Biochemist: Which surface of the target does this nanobody cover?

Structural biologist: Mostly the strands of a Lactobacillus DUF1934 domain-containing protein, plus nearby loops, where hydrophobic and charged side chains mingle. Every structure and binding effect we discuss is computed, not measured.

Biochemist: The target sequence is: MKEVKLKFKSTIKQENDSETFEKEAIAEVEELTSGFRIKYLEDQEIPVKMLIKDQKLIINRGFMPSNYSLLKLELGEKKNCKYVVNNRQMDLTSVTNRLQVTKIDEKTKIEVEYDLFSGLYLVGNYAVSLLFS

The starting nanobody is: DVQLVESGGGLVQPGGSLRLSCAASESLRSINELAWYRQGPGEQRELVAVIILTRFTFYADSVKGRFTISRDNAKNMVYLLMSNLRPEDTAVYYCNRGLRRPWGQGTQVTVSS

Computed backbone of the complex, before any changes:
Amino acid sequence: MKEVKLKFKSTIKQENDSETFEKEAIAEVEELTSGFRIKYLEDQEIPVKMLIKDQKLIINRGFMPSNYSLLKLELGEKKNCKYVVNNRQMDLTSVTNRLQVTKIDEKTKIEVEYDLFSGLYLVGNYAVSLLFS
Amino acid sequence: DVQLVESGGGLVQPGGSLRLSCAASESLRSINELAWYRQGPGEQRELVAVIILTRFTFYADSVKGRFTISRDNAKNMVYLLMSNLRPEDTAVYYCNRGLRRPWGQGTQVTVSS
Repeated sequence: MKEVKLKFKSTIKQENDSETFEKEAIAEVEELTSGFRIKYLEDQEIPVKMLIKDQKLIINRGFMPSNYSLLKLELGEKKNCKYVVNNRQMDLTSVTNRLQVTKIDEKTKIEVEYDLFSGLYLVGNYAVSLLFS
Repeated sequence: DVQLVESGGGLVQPGGSLRLSCAASESLRSINELAWYRQGPGEQRELVAVIILTRFTFYADSVKGRFTISRDNAKNMVYLLMSNLRPEDTAVYYCNRGLRRPWGQGTQVTVSS
């Protein structure tokens, strides 16, 4: 486990609007044979666990079982995701169009592009990059 | 940190209407879920309404058909429009995300003749 500064950049497109935002966090990173485990506190309070492995990215965020989300992203695949608020579950489907891990000069960059659907309804298009050393 | 500030409470007669506001310090799109909770005298805090991914809404059974949660992304505001108010709606109302601490000061709603 290694403590690093994790930088996020996200672009979210919903209907006619697009917005880009950036955040930073202190994270614990464990390098695996073919990926990473990343743990941090979003806004210094909300636990987030990420597993990046073999063209998959799994993000577990929040406080199980009553207020959490499970985002599953796998390149070229439709995956079931869920959002749970006050024990009420909403099921979504992800479609991942890009997932890439790049290592250059002791820096690791993870880039993912995906769409979220509720049934046939497009919730949004998401582009996220993570950078850490 | 995301800061959320509640406002718009007051004294209203039964059957009346009131709109509460929640001002967010960051873009609503960066906030996966934002919810209204309320706490009546001697009661535990309970969920009233939630908006998820700026699009999906859920309501407590006790307020369905009377309350509407909405948002204005340009102003970073989430609203709770309360209609046909009843004495049992009397509570301090809070907005929050993911049950995060600290909770805000809340805004008092009192429904009384």

Numbering runs sequentially along each chain, without an antibody scheme. Each design mutates the incumbent, our best binder so far.

Take R55W. In CDR2, R55 lies against target E15, Y121 and V123, salt-bridging the first and hydrogen-bonding the second. Variant and incumbent should bind about equally: true or false?

Structural biologist: False; predicted binding is far worse. No reliable pose emerges, so I can only infer that the bulky indole fits poorly.

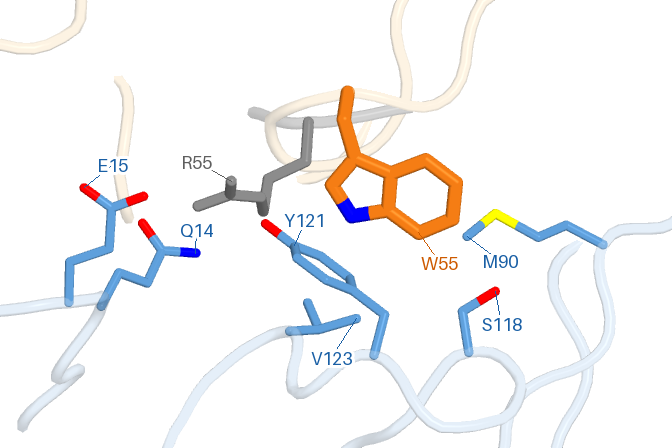
R55W near target E15, Y121 and V123, with the old side chain gray, the new one orange and target residues blue. In every panel, a dashed line is a polar contact in that particular model; the text counts only contacts that most of the models share.

Biochemist: L53, in CDR2, touches target Y83 and V123, and its backbone hydrogen-bonds to target Q14. Assess whether L53T damages binding.

Structural biologist: It does; modelled binding suffers badly, and the pose is uncertain. Short, beta-branched threonine probably cannot fill leucine's hydrophobic space.

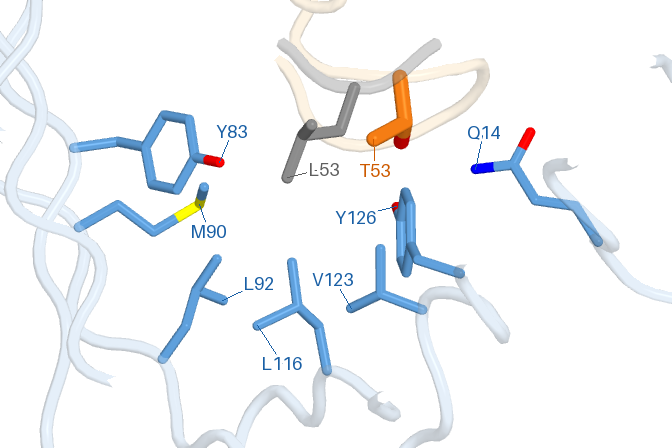
L53T laid onto the incumbent's pose, near target Q14, Y83 and V123.

Biochemist: S30, in CDR1, rests against target F21. Does the nanobody bind better with S30D?

Structural biologist: No, it is predicted to bind worse. Aspartate keeps that contact and salt-bridges target K23, but binder E26 loses its own bridge to that lysine, and binder R29 its hydrogen bond to target Q14. The larger side chain may unsettle the loop.

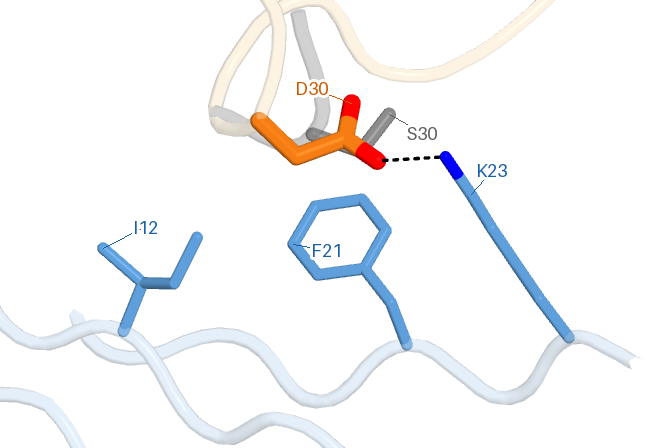
S30D beside target I12, F21 and K23.

Biochemist: Would L53V count as affinity-maturing, replacing the leucine against target Y83 and V123?

Structural biologist: No, it sharply erodes predicted affinity, leaving no dependable pose. Valine is hydrophobic, so reach or branching seems to matter beyond polarity.

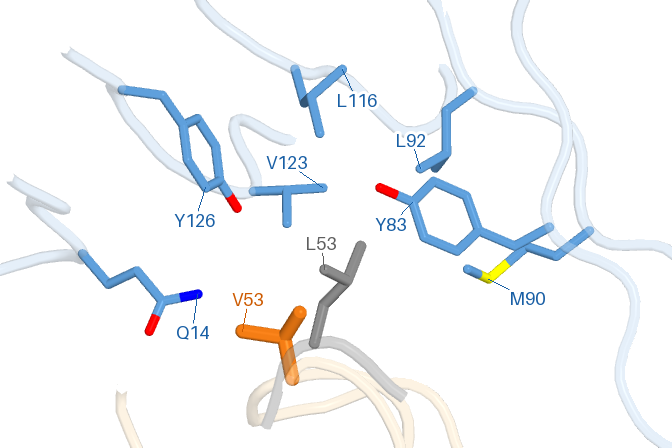
L53V laid onto the incumbent's pose, near target Y83, L92 and V123.

Biochemist: I52, in CDR2, contacts target Y83, V85 and M90. The I52V variant should match the incumbent: true or false?

Structural biologist: True, predicted binding is about equal. Valine retains only target M90, while binder Y37 gains a hydrogen bond to target N86. The lost packing may be minor or compensated.

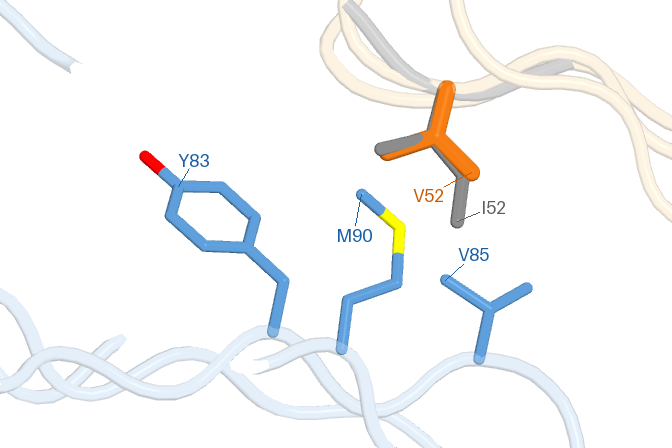
I52V beside target Y83, V85 and M90.

Biochemist: F58, also in CDR2, leans on target M90. Assess whether F58I hurts.

Structural biologist: It doesn't; computed binding is stable. Isoleucine meets target R88 instead, apparently an even trade.

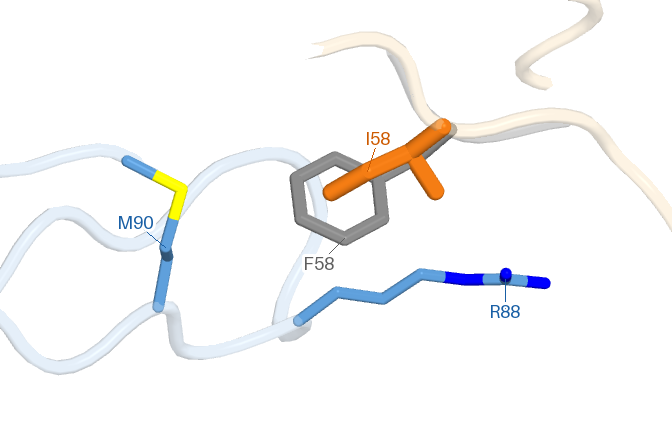
F58I with target R88 and M90.

Biochemist: E33, in CDR1, salt-bridges target R61 and touches target V85. Is binding better with E33K?

Structural biologist: No, far worse in the prediction, with no trustworthy pose. Lysine would put a positive charge beside that arginine, probably turning attraction into repulsion.

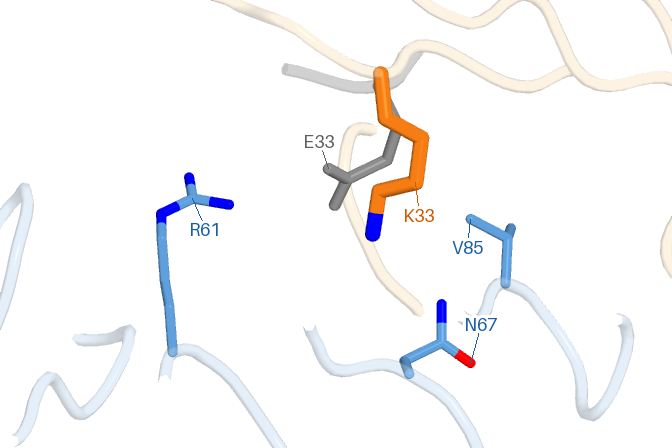
E33K laid onto the incumbent's pose, near target R61, N67 and V85.

Biochemist: Would R55F mature affinity? It replaces the arginine contacting target E15, Y121 and V123.

Structural biologist: No, expected affinity stays flat. Phenylalanine touches only target Y121, which binder F56 releases. The salt bridge thus looks dispensable, supporting size or shape as tryptophan's problem.

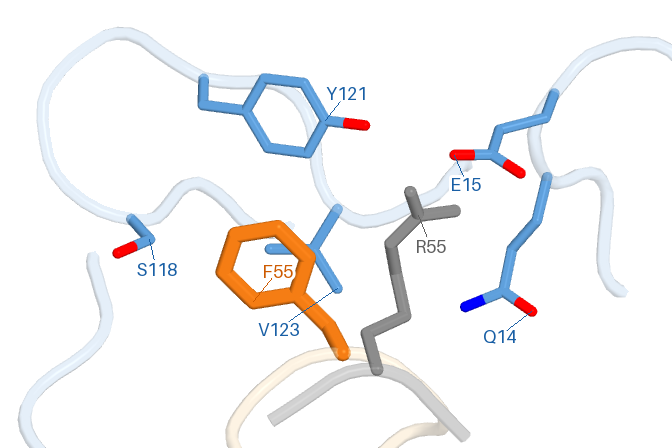
R55F near target E15, Y121 and V123.

Biochemist: The backbone of Y59, in CDR2, hydrogen-bonds to target R88. Y59W should leave binding about equal: true or false?

Structural biologist: True, as modelled. The bond persists, presumably because it doesn't depend on the side chain.

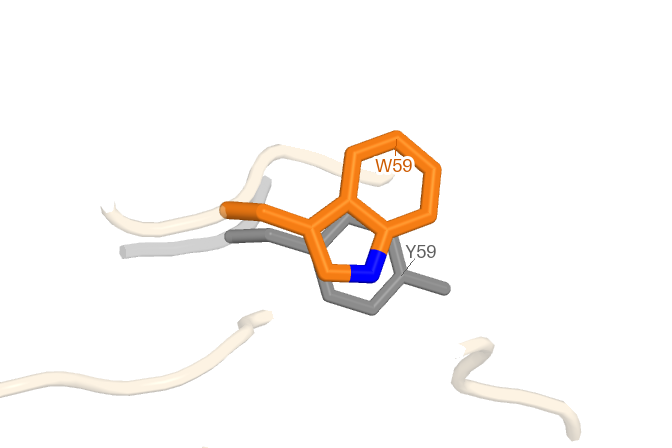
Y59W, with no target residue close enough to draw.

Biochemist: V50, in CDR2, sits against target V85. Assess whether V50K damages binding.

Structural biologist: It does; predicted binding suffers. The pose is unresolved, but a long, charged side chain plausibly suits this small hydrophobic contact poorly.

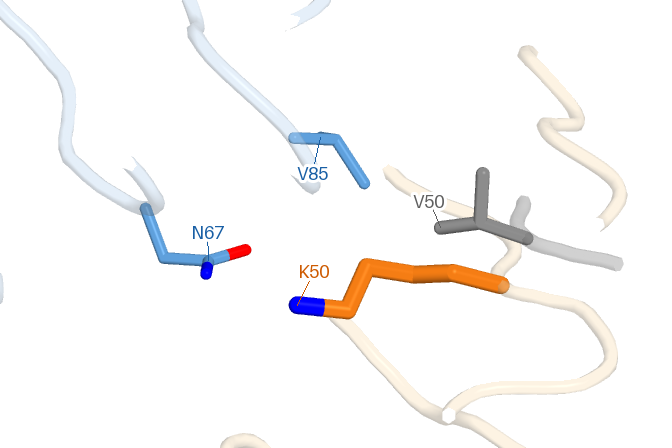
V50K near target N67 and V85.

Biochemist: Back to the serine against target F21. Does S30T improve binding?

Structural biologist: No, computed binding is worse. Threonine keeps the contact and binder R100 gains a bridge to target E42, but binder E26 again loses target K23, and binder R29 leaves target I12. Extra bulk here may displace CDR1.

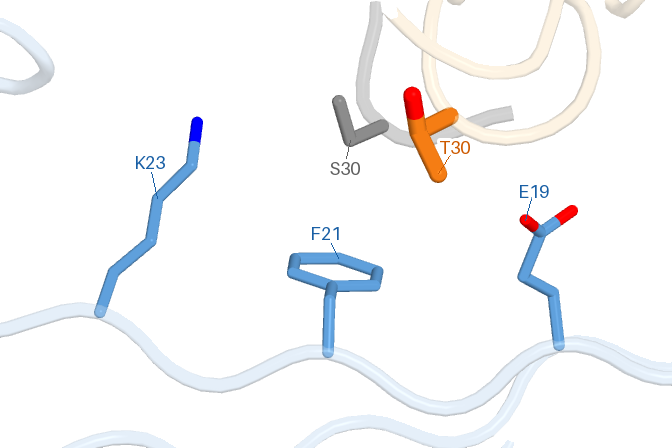
S30T beside target E19, F21 and K23.

Biochemist: R100, in CDR3, lies against target E45 and salt-bridges it. Would R100Y be affinity-maturing?

Structural biologist: Yes, predicted affinity improves, making this design the incumbent. Tyrosine settles against target F63; binder I31 gains a backbone hydrogen bond to target R61, while binder N32 leaves target Y83. Nonpolar packing may be worth more here than an ion pair competing with water.

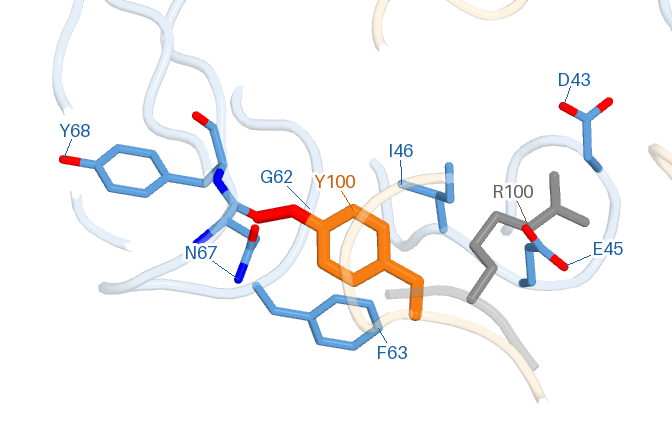
R100Y near target E45, I46 and F63.

Biochemist: On that background, L53M replaces the leucine touching target Y83 and V123. Binding should stay about equal: true or false?

Structural biologist: True, by prediction. Methionine preserves leucine's contacts and adds target L92, though binder I31 and N32 lose target R61. It probably supplies the reach that valine and threonine lack. The incumbent keeps leucine.

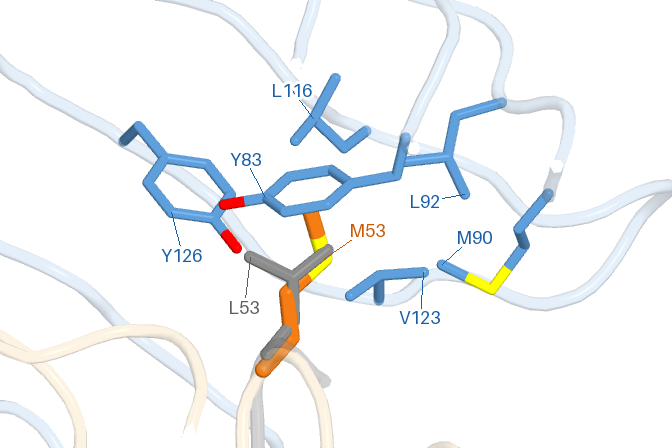
L53M among target Y83, L92 and V123.

Biochemist: Assess whether Y100V damages binding, given that the tyrosine touches target F63.

Structural biologist: It doesn't; modelled binding holds. Valine finds target E45 and I46, suggesting that other nonpolar packing serves too. Binder E33's bridge to target R61 is among the contacts lost, without evident net cost. Tyrosine stays.

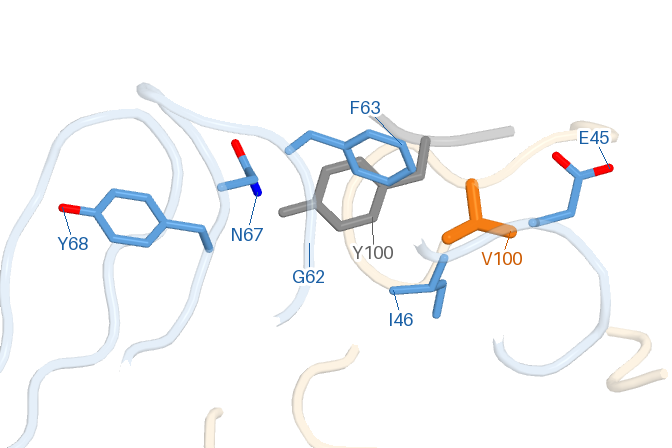
Y100V near target E45, I46 and F63.

Biochemist: F56, in CDR2, contacts target M90, S118, Y121 and V123. Does the nanobody bind better with F56L?

Structural biologist: Yes, it is predicted to, and this becomes the incumbent. Leucine exchanges target M90 for L92 and keeps the rest, while binder R55 gains contact with target Q14. A smaller, nonplanar side chain may fit this patch more snugly.

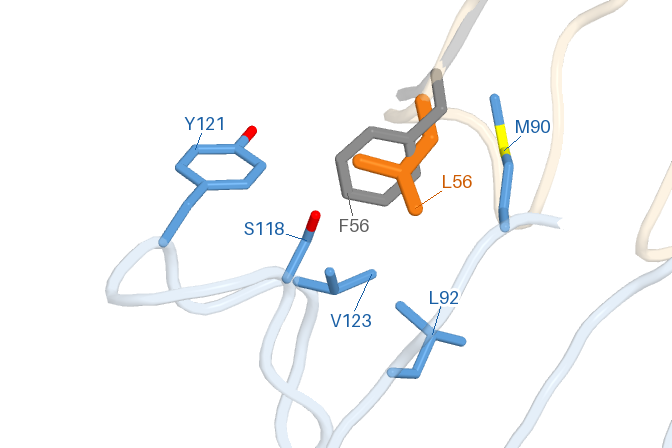
F56L among target M90, L92, S118, Y121 and V123.

Biochemist: G98, in CDR3, only grazes target N67. Would G98I mature affinity?

Structural biologist: No, computed affinity falls steeply. Isoleucine reaches target V85, and contacts shift elsewhere: binder N32 leaves target R61, and binder R55 loses a hydrogen bond to target V123's backbone. Others form, so contacts hardly explain the drop. Perhaps the loop needs glycine's flexibility or small size.

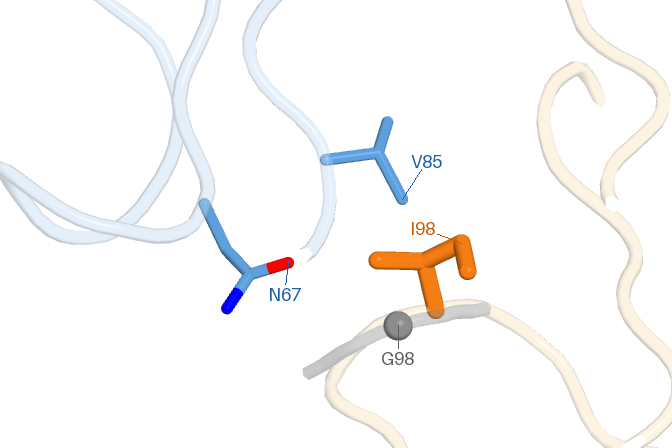
G98I beside target N67 and V85.

Biochemist: R29, in CDR1, touches target I12 and E19, hydrogen-bonds to target Q14, and salt-bridges target D17 and E19. R29F should match the incumbent: true or false?

Structural biologist: False; predicted binding is worse. Phenylalanine lies against target I12, Q14 and E19 but makes none of those polar bonds, which this acidic patch probably rewards.

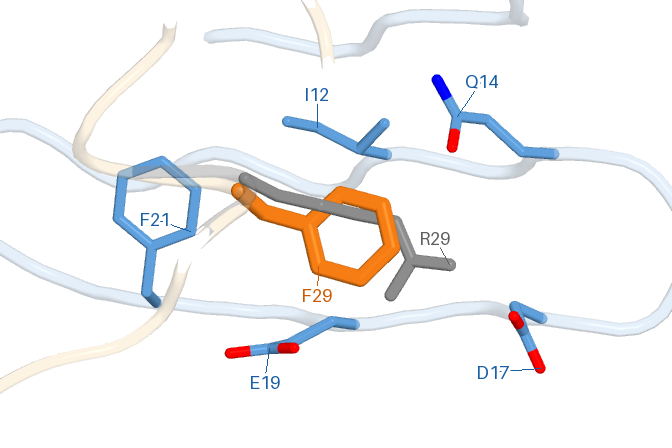
R29F near target I12, Q14, D17 and E19.

Biochemist: Which design comes out best overall?

Structural biologist: The one carrying R100Y and F56L, predicted to bind far better than the start, with a confidently modelled interface. Its sequence is: DVQLVESGGGLVQPGGSLRLSCAASESLRSINELAWYRQGPGEQRELVAVIILTRLTFYADSVKGRFTISRDNAKNMVYLLMSNLRPEDTAVYYCNRGLYRPWGQGTQVTVSS

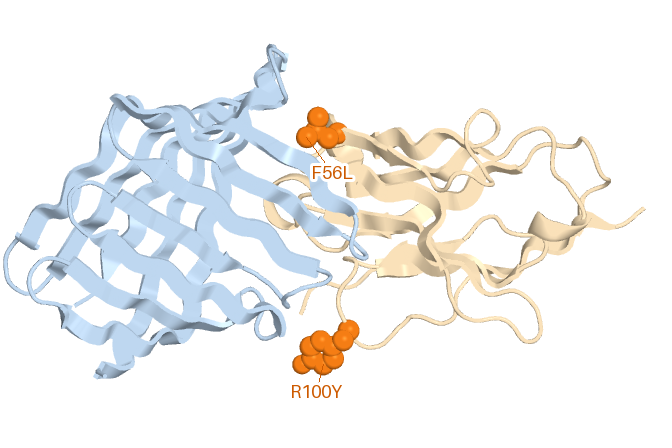
The final complex, with the target pale blue, the binder pale orange and the R100Y and F56L side chains as orange spheres.

Biochemist: So what does this target want from a binder?

Structural biologist: The predictions favor well-fitted hydrophobic CDR2 side chains over target Y83, V85, M90, L92 and V123. On the binder, that means leucine or methionine at 53, leucine over phenylalanine at 56, and valine over lysine at 50. Positions 52, 58 and 59 tolerate the hydrophobic swaps tried, and 55 accepts arginine or phenylalanine.

In CDR1 they favor complementary charges, with binder R29 facing target D17 and E19 and binder E33 facing target R61, plus a small serine at 30. In CDR3 they favor glycine at 98 and uncharged tyrosine or valine at 100, near target F63 and I46.

The binder changes to avoid are short, beta-branched residues at 53, tryptophan at 55, lysine at 33 or 50, phenylalanine at 29, and added bulk at 30 or 98. A new contact alone doesn't ensure better predicted binding, because its neighbors may lose theirs.